Researcher: The target is a probable endolytic peptidoglycan transglycosylase, RlpA, from Bacteroidota.

Target sequence: MKNIFLMLFIAMLFACSPKVSQTGKASFYGDKFNGRKTASGVTFRNSKKIAAHKTLPFGTKVKVTNLANGKSTKVVIQDRGPHVAGRIIDLSKKSARKIGMIDQGIGNVKIEYKKQK

Starting minibinder: SKKKAKRVKKVAKAVKKAEKAVGGSKKDLQKALKELAKQIDKAVEEEDLAPYGKDLDFAVEMMKKLAKDPDASEQSLELQQELVKAAKQVIEAQ

Folding the sequences together gives this model.
Amino acid sequence: MKNIFLMLFIAMLFACSPKVSQTGKASFYGDKFNGRKTASGVTFRNSKKIAAHKTLPFGTKVKVTNLANGKSTKVVIQDRGPHVAGRIIDLSKKSARKIGMIDQGIGNVKIEYKKQK
Amino acid sequence: SKKKAKRVKKVAKAVKKAEKAVGGSKKDLQKALKELAKQIDKAVEEEDLAPYGKDLDFAVEMMKKLAKDPDASEQSLELQQELVKAAKQVIEAQ
């Protein structure tokens, strides 16, 4: 008799990519960076959902949640930084606006992404 | 370069003044933030804070906003502290 419960349990574990979360402070790019190349080589626009992270691979999709209001948005890592202690991500203004962070200037966030490799 | 070192020192001086103005009178705070934003803007434009200048661009925009806001004393103390903290950390990394 095959152990179908064990096989289904194992298959379920392999079908879900583990997610990683990180909390810290976020800020946003100023408009003087519009038109500049990011570390990935794309042209930065505050009108796009682009973000900076110190180490995540470029192209990583990240869900960012503003802990003060529970609003979230999805961004793509295309740049490096920030290098200031306690700050884990810099957002385009479009992304920061979607989570209600523009007037705060800096906010406490949770980021979530699929584990890389 | 000697020009880069002088510009970094000007930013550092403005950071100290802003740090003392945090939580103080609106007039003193707004004056200190206007000057700090000016010095950071100039240093970033000349790339004297590389590689960390990008880390402060949001701070310049928020400092300019606070410096012009008639209700700046109603801004959270946390924002003032974070703006000054970010500038201090960048200067200390130079």

Where does the binder sit?

Modeller: Mainly its third and fourth helices cover the target's Phe28, Tyr29, Phe33, Val84 and Ile106, among charged residues such as Lys32 and Arg87. All structures and binding effects here are computed estimates, untested by experiment.

Researcher: Binder Ala86, in helix 4, grazes target Val84 and Arg87. What does Ala86→Ile do?

Modeller: The model finds this mutant more likely to bind, making it the template. Isoleucine rests against both residues, probably filling space alanine left open.

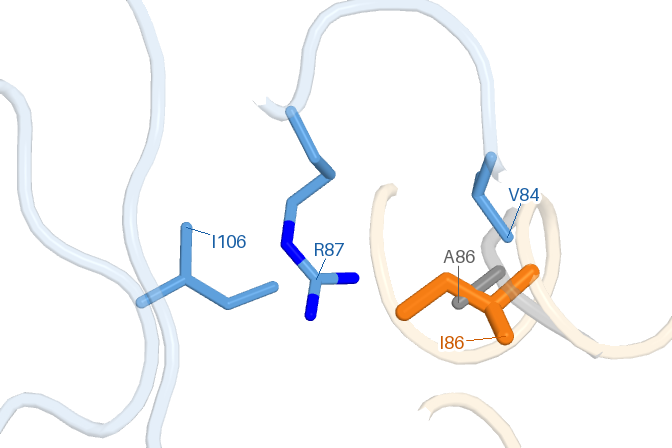
Ala86→Ile near target Val84, Arg87 and Ile106, with the old side chain gray, the new orange and target residues blue. The close-ups each come from a single predicted structure, whose polar contacts are dashed; a bond that most other predictions lack is treated as absent in the text.

Researcher: Gly53, in helix 3, just brushes target Phe33. And Gly53→Glu?

Modeller: Binding becomes far more likely, by the model, so this is the new template. Glutamate lies against Phe33 and forms salt bridges with target Lys32 and Arg36, apparently complementing that positive patch.

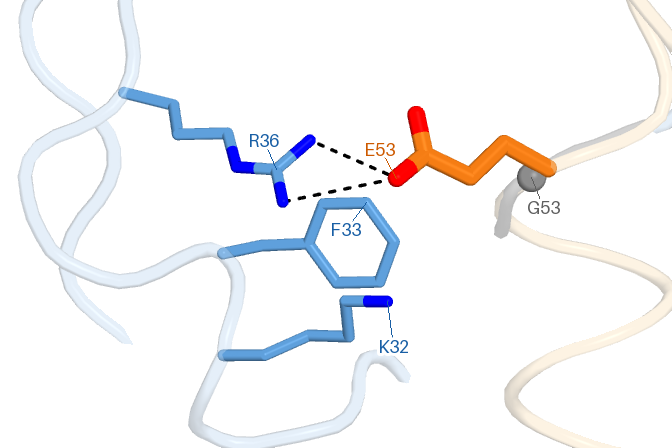
Gly53→Glu with target Lys32, Phe33 and Arg36.

Researcher: Asp55 hydrogen-bonds to the target's His83 backbone and contacts Val84, close to the like-charged Asp90. What about Asp55→His?

Modeller: It is much less likely to bind, by the model. Histidine keeps the hydrogen bond and adds contact with target Pro82 and His83, but binder Glu78 and Gln89 lose hydrogen bonds. The bulkier ring may shift the fit.

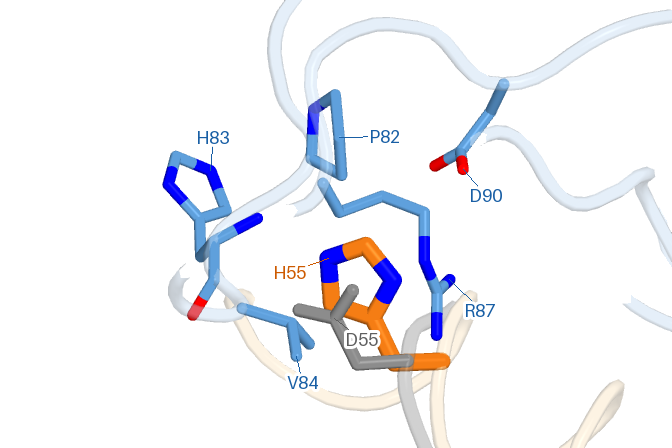
Asp55→His with target Pro82, His83, Val84, Arg87 and Asp90.

Researcher: Take Pro51→Gly, Asp55→Asn and Lys85→Arg together. Pro51 leans on target His83, while Asp55 and Lys85 bond to the backbone of target His83 and Ala85, respectively.

Modeller: The predicted chance of binding drops sharply, and no reliable placement emerges. Glycine may loosen the loop, but no single mutation can be blamed.

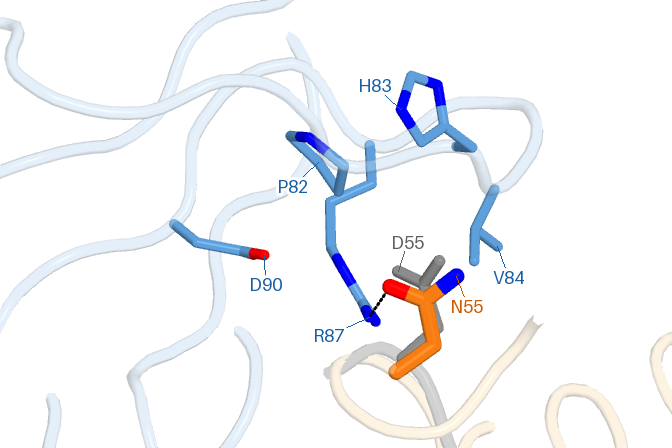
Asp55→Asn with target Pro82, His83, Val84, Arg87 and Asp90.

Researcher: How about Glu53→Asp, Met62→Phe and Glu74→His? Glu53 holds the positive patch, Met62 meets target Phe28, and Glu74 skims target Asp103.

Modeller: The model rates that far less likely to bind. Phe62 adds contact with target Gly105, His74 has no stable partner, and Asp53 loses the salt bridges. Aspartate may be too short, though its effect isn't isolated.

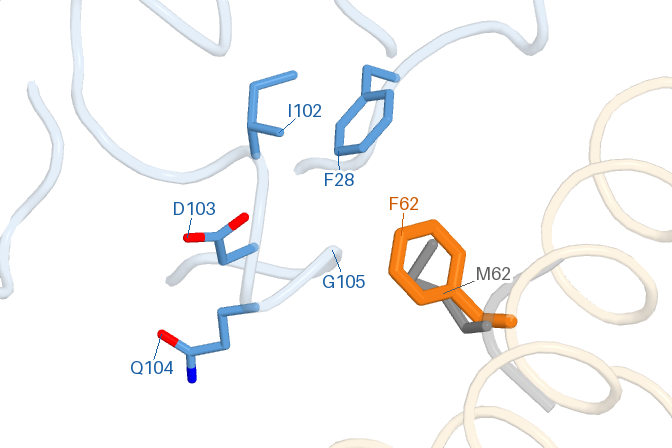
Met62→Phe with target Phe28, Ile102, Asp103, Gln104 and Gly105.

Researcher: Loop residue Gln75 lightly touches target Ala68, Gln104 and Ile106. Does Gln75→Glu matter?

Modeller: Modelled binding is about as likely as before, and the template stays. Glutamate only grazes Gln104, so this position probably contributes little.

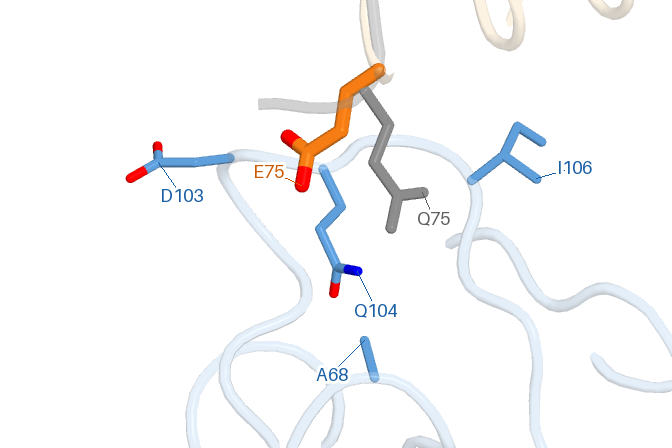
Gln75→Glu with target Ala68, Asp103, Gln104 and Ile106.

Researcher: Nearby, Ser73 hydrogen-bonds to the target's Gln104 backbone. What follows from Ser73→Asn?

Modeller: The predicted likelihood of binding hardly moves. Asparagine makes no lasting contact, suggesting that bond is dispensable. Serine is retained.

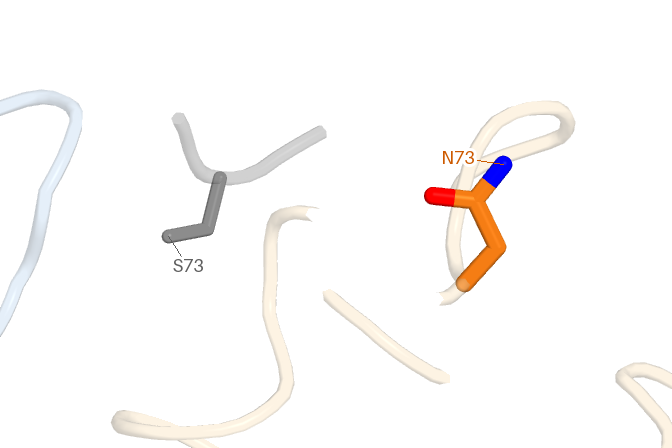
Ser73→Asn, with the old binder laid onto the new pose and no target residue close enough to draw.

Researcher: Leu79, in helix 4, sits against target Gly105 and Ile106. And Leu79→Met?

Modeller: It is about equally likely to bind, by the model. Methionine covers the same residues, so either nonpolar side chain seems adequate. Leucine stays.

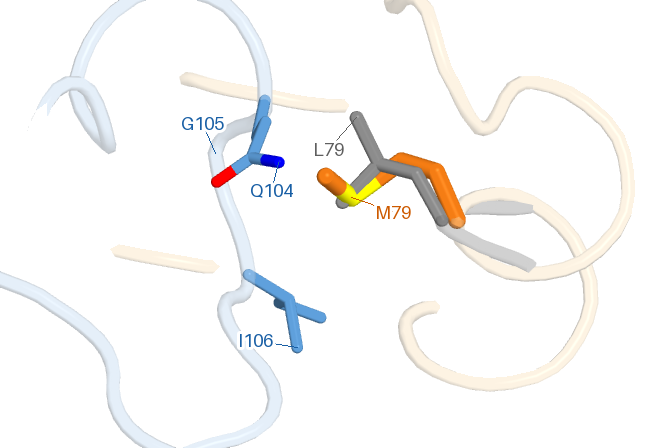
Leu79→Met with target Gln104, Gly105 and Ile106.

Researcher: Consider Pro51→Gln, Phe58→His and Ile86→Met. On the target, Pro51 contacts His83, Phe58 covers Ser27, Phe28, Gly105 and Ile106, and Ile86 meets Val84 and Arg87.

Modeller: This mutant is much less likely to bind, the model says. Gln51 scarcely reaches His83, and Met86 trades Arg87 for Ile106. His58 bonds to the Gly105 backbone but leaves Ser27 and Ile106. Weaker nonpolar packing is a plausible cause, though the mutations can't be separated.

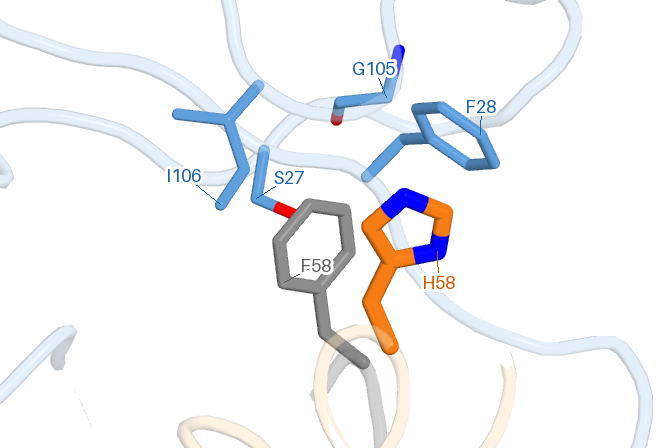
Phe58→His with target Ser27, Phe28, Gly105 and Ile106.

Researcher: What of Lys54→Ile, Glu74→Arg and Ile86→Asp? Lys54 lies against target Tyr29, Phe33 and Asp90, pairs with Asp79 and bonds to the Arg80 backbone. Glu74 skims target Asp103, and Ile86 contacts target Val84 and Arg87.

Modeller: Together they make binding more likely, by the model, and all enter the template. Ile54 keeps only the aromatic contacts, and Arg74 stays peripheral. Asp86 still meets Val84 and forms a salt bridge with Arg87, while binder Glu53 loses its bridge to target Lys32. The new charge pair may help, but the credit can't be divided.

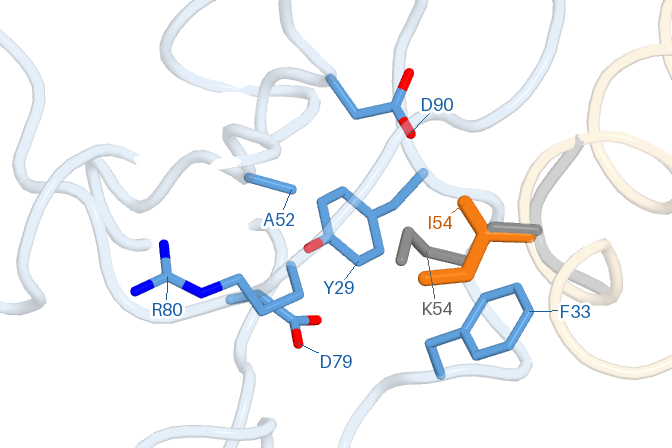
Lys54→Ile with target Tyr29, Phe33, Ala52, Asp79, Arg80 and Asp90.

Researcher: Asp55 now contacts target Pro82 and Val84, still bonding to the His83 backbone near Asp90. What does Asp55→Leu give?

Modeller: A mutant far less likely to bind, by the model, with no dependable pose. Leucine's side chain cannot hydrogen-bond, but histidine kept that bond and also fared poorly. Aspartate's size and charge may both matter.

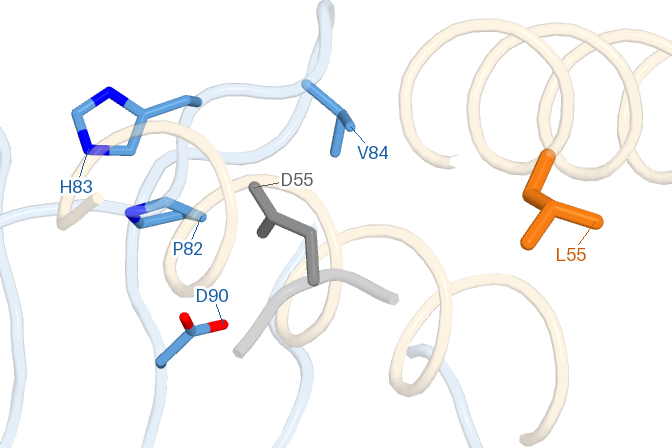
Asp55→Leu laid onto the earlier design's pose, with target Pro82, His83, Val84 and Asp90.

Researcher: Suppose we combine Glu53→Gly, Asp86→Ala and Gln89→Lys. Glu53 pairs with target Arg36, Asp86 with target Arg87, and Gln89 bonds to the target backbone at His83 and Ala85.

Modeller: Predicted binding becomes much less likely, and the binder's position is uncertain. Removing both acids while adding a positive charge probably suits this arginine-bearing surface poorly.

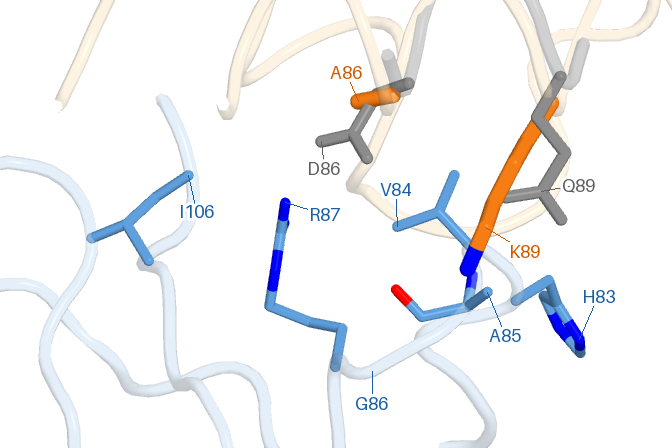
Gln89→Lys and Asp86→Ala laid onto the earlier design's pose, with target His83, Val84, Ala85, Gly86, Arg87 and Ile106.

Researcher: Lys65, in helix 3, only brushes target Ile102 and Asp103. How does Lys65→Thr fare?

Modeller: The model judges it far less likely to bind. Threonine has no persistent contact, and binder Glu61 loses its salt bridge to target Lys93. Lysine may contribute longer-range attraction to Asp103.

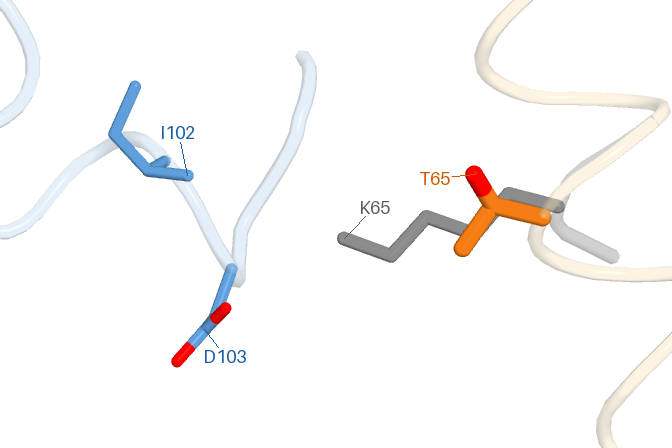
Lys65→Thr with target Ile102 and Asp103.

Researcher: Val90, in helix 4, makes slight contact with target Val84. And Val90→Ser?

Modeller: The modelled likelihood of binding falls steeply. Serine grazes Val84 too, so local contacts don't explain it. Links to target Lys93, Gln104 and Ala85 disappear, perhaps because valine supports the binder's own packing.

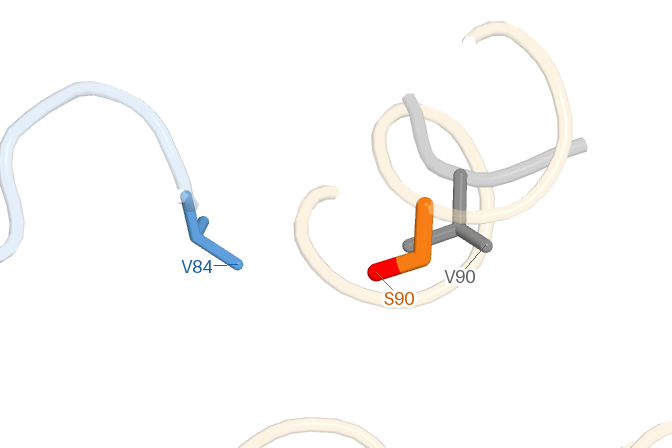
Val90→Ser with target Val84.

Researcher: Pro51 rests on target His83. What about Pro51→Thr alone?

Modeller: It is much less likely to bind, by the model. Threonine still meets His83, but binder Tyr52 loses target Val84. Proline's rigidity may shape this loop.

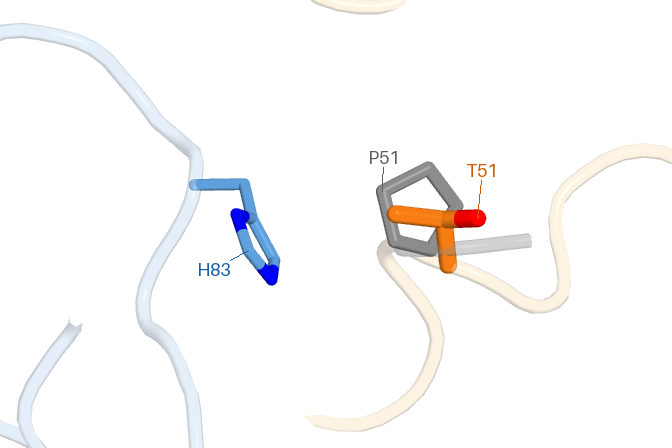
Pro51→Thr with target His83.

Researcher: Asp57 contacts target Phe33 and forms a salt bridge with target Lys32. What happens with Asp57→Phe?

Modeller: Binding is predicted to be far less likely. The ring touches Lys32, Phe33 and Arg36 but cannot replace the charge pair, and binder Glu53 loses contact with Phe33. This positive patch seems to prefer an acid.

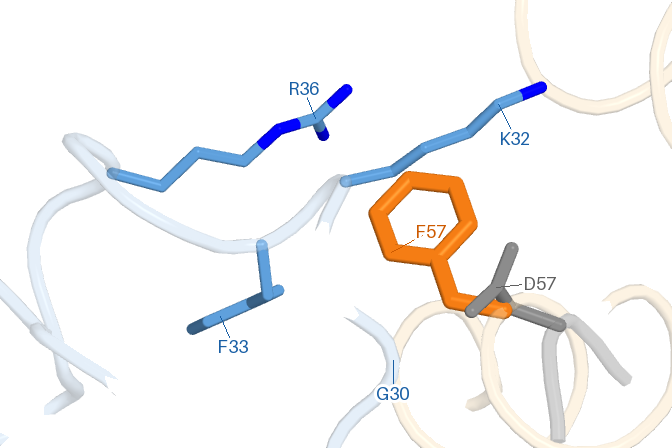
Asp57→Phe with target Gly30, Lys32, Phe33 and Arg36.

Researcher: Which design is best overall?

Modeller: The template carrying Gly53→Glu, Lys54→Ile, Glu74→Arg and, by way of isoleucine, Ala86→Asp. By the model, it is far more likely to bind than the start, and its interface is confidently predicted.

Final sequence: SKKKAKRVKKVAKAVKKAEKAVGGSKKDLQKALKELAKQIDKAVEEEDLAPYEIDLDFAVEMMKKLAKDPDASRQSLELQQELVKDAKQVIEAQ

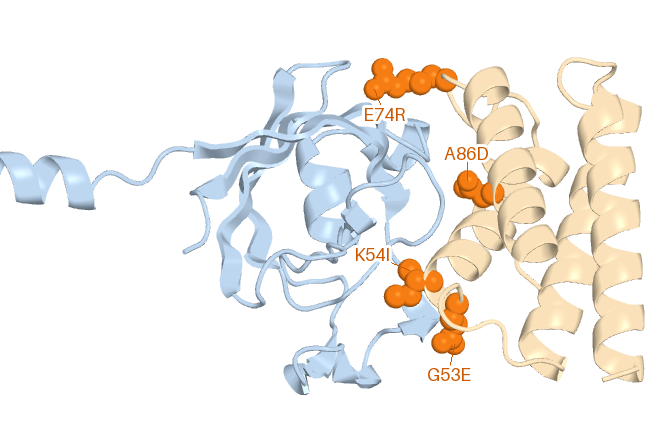
The final complex, with the target pale blue, the binder pale orange and side chains differing from the start as orange spheres.

Researcher: So what does this target want?

Modeller: The predictions favor a nonpolar centre edged by acids. Binder Ile54 covers target Tyr29 and Phe33, binder Phe58 and Met62 cover target Phe28, and leucine or methionine at 79 meets target Ile106. Binder Glu53, Asp57, Glu61 and Asp86 pair with target Arg36, Lys32, Lys93 and Arg87, respectively, with Glu53 the best-supported gain.

Along the target's His83 loop, the predictions favor binder Pro51, a small acid at 55, and the backbone hydrogen bonds of Lys85 and Gln89. Binder positions 73 and 75 tolerate the polar swaps tried. Avoid bulky replacements for Asp55 or Asp57, and avoid trimming Lys65 or Val90 merely because they make little contact.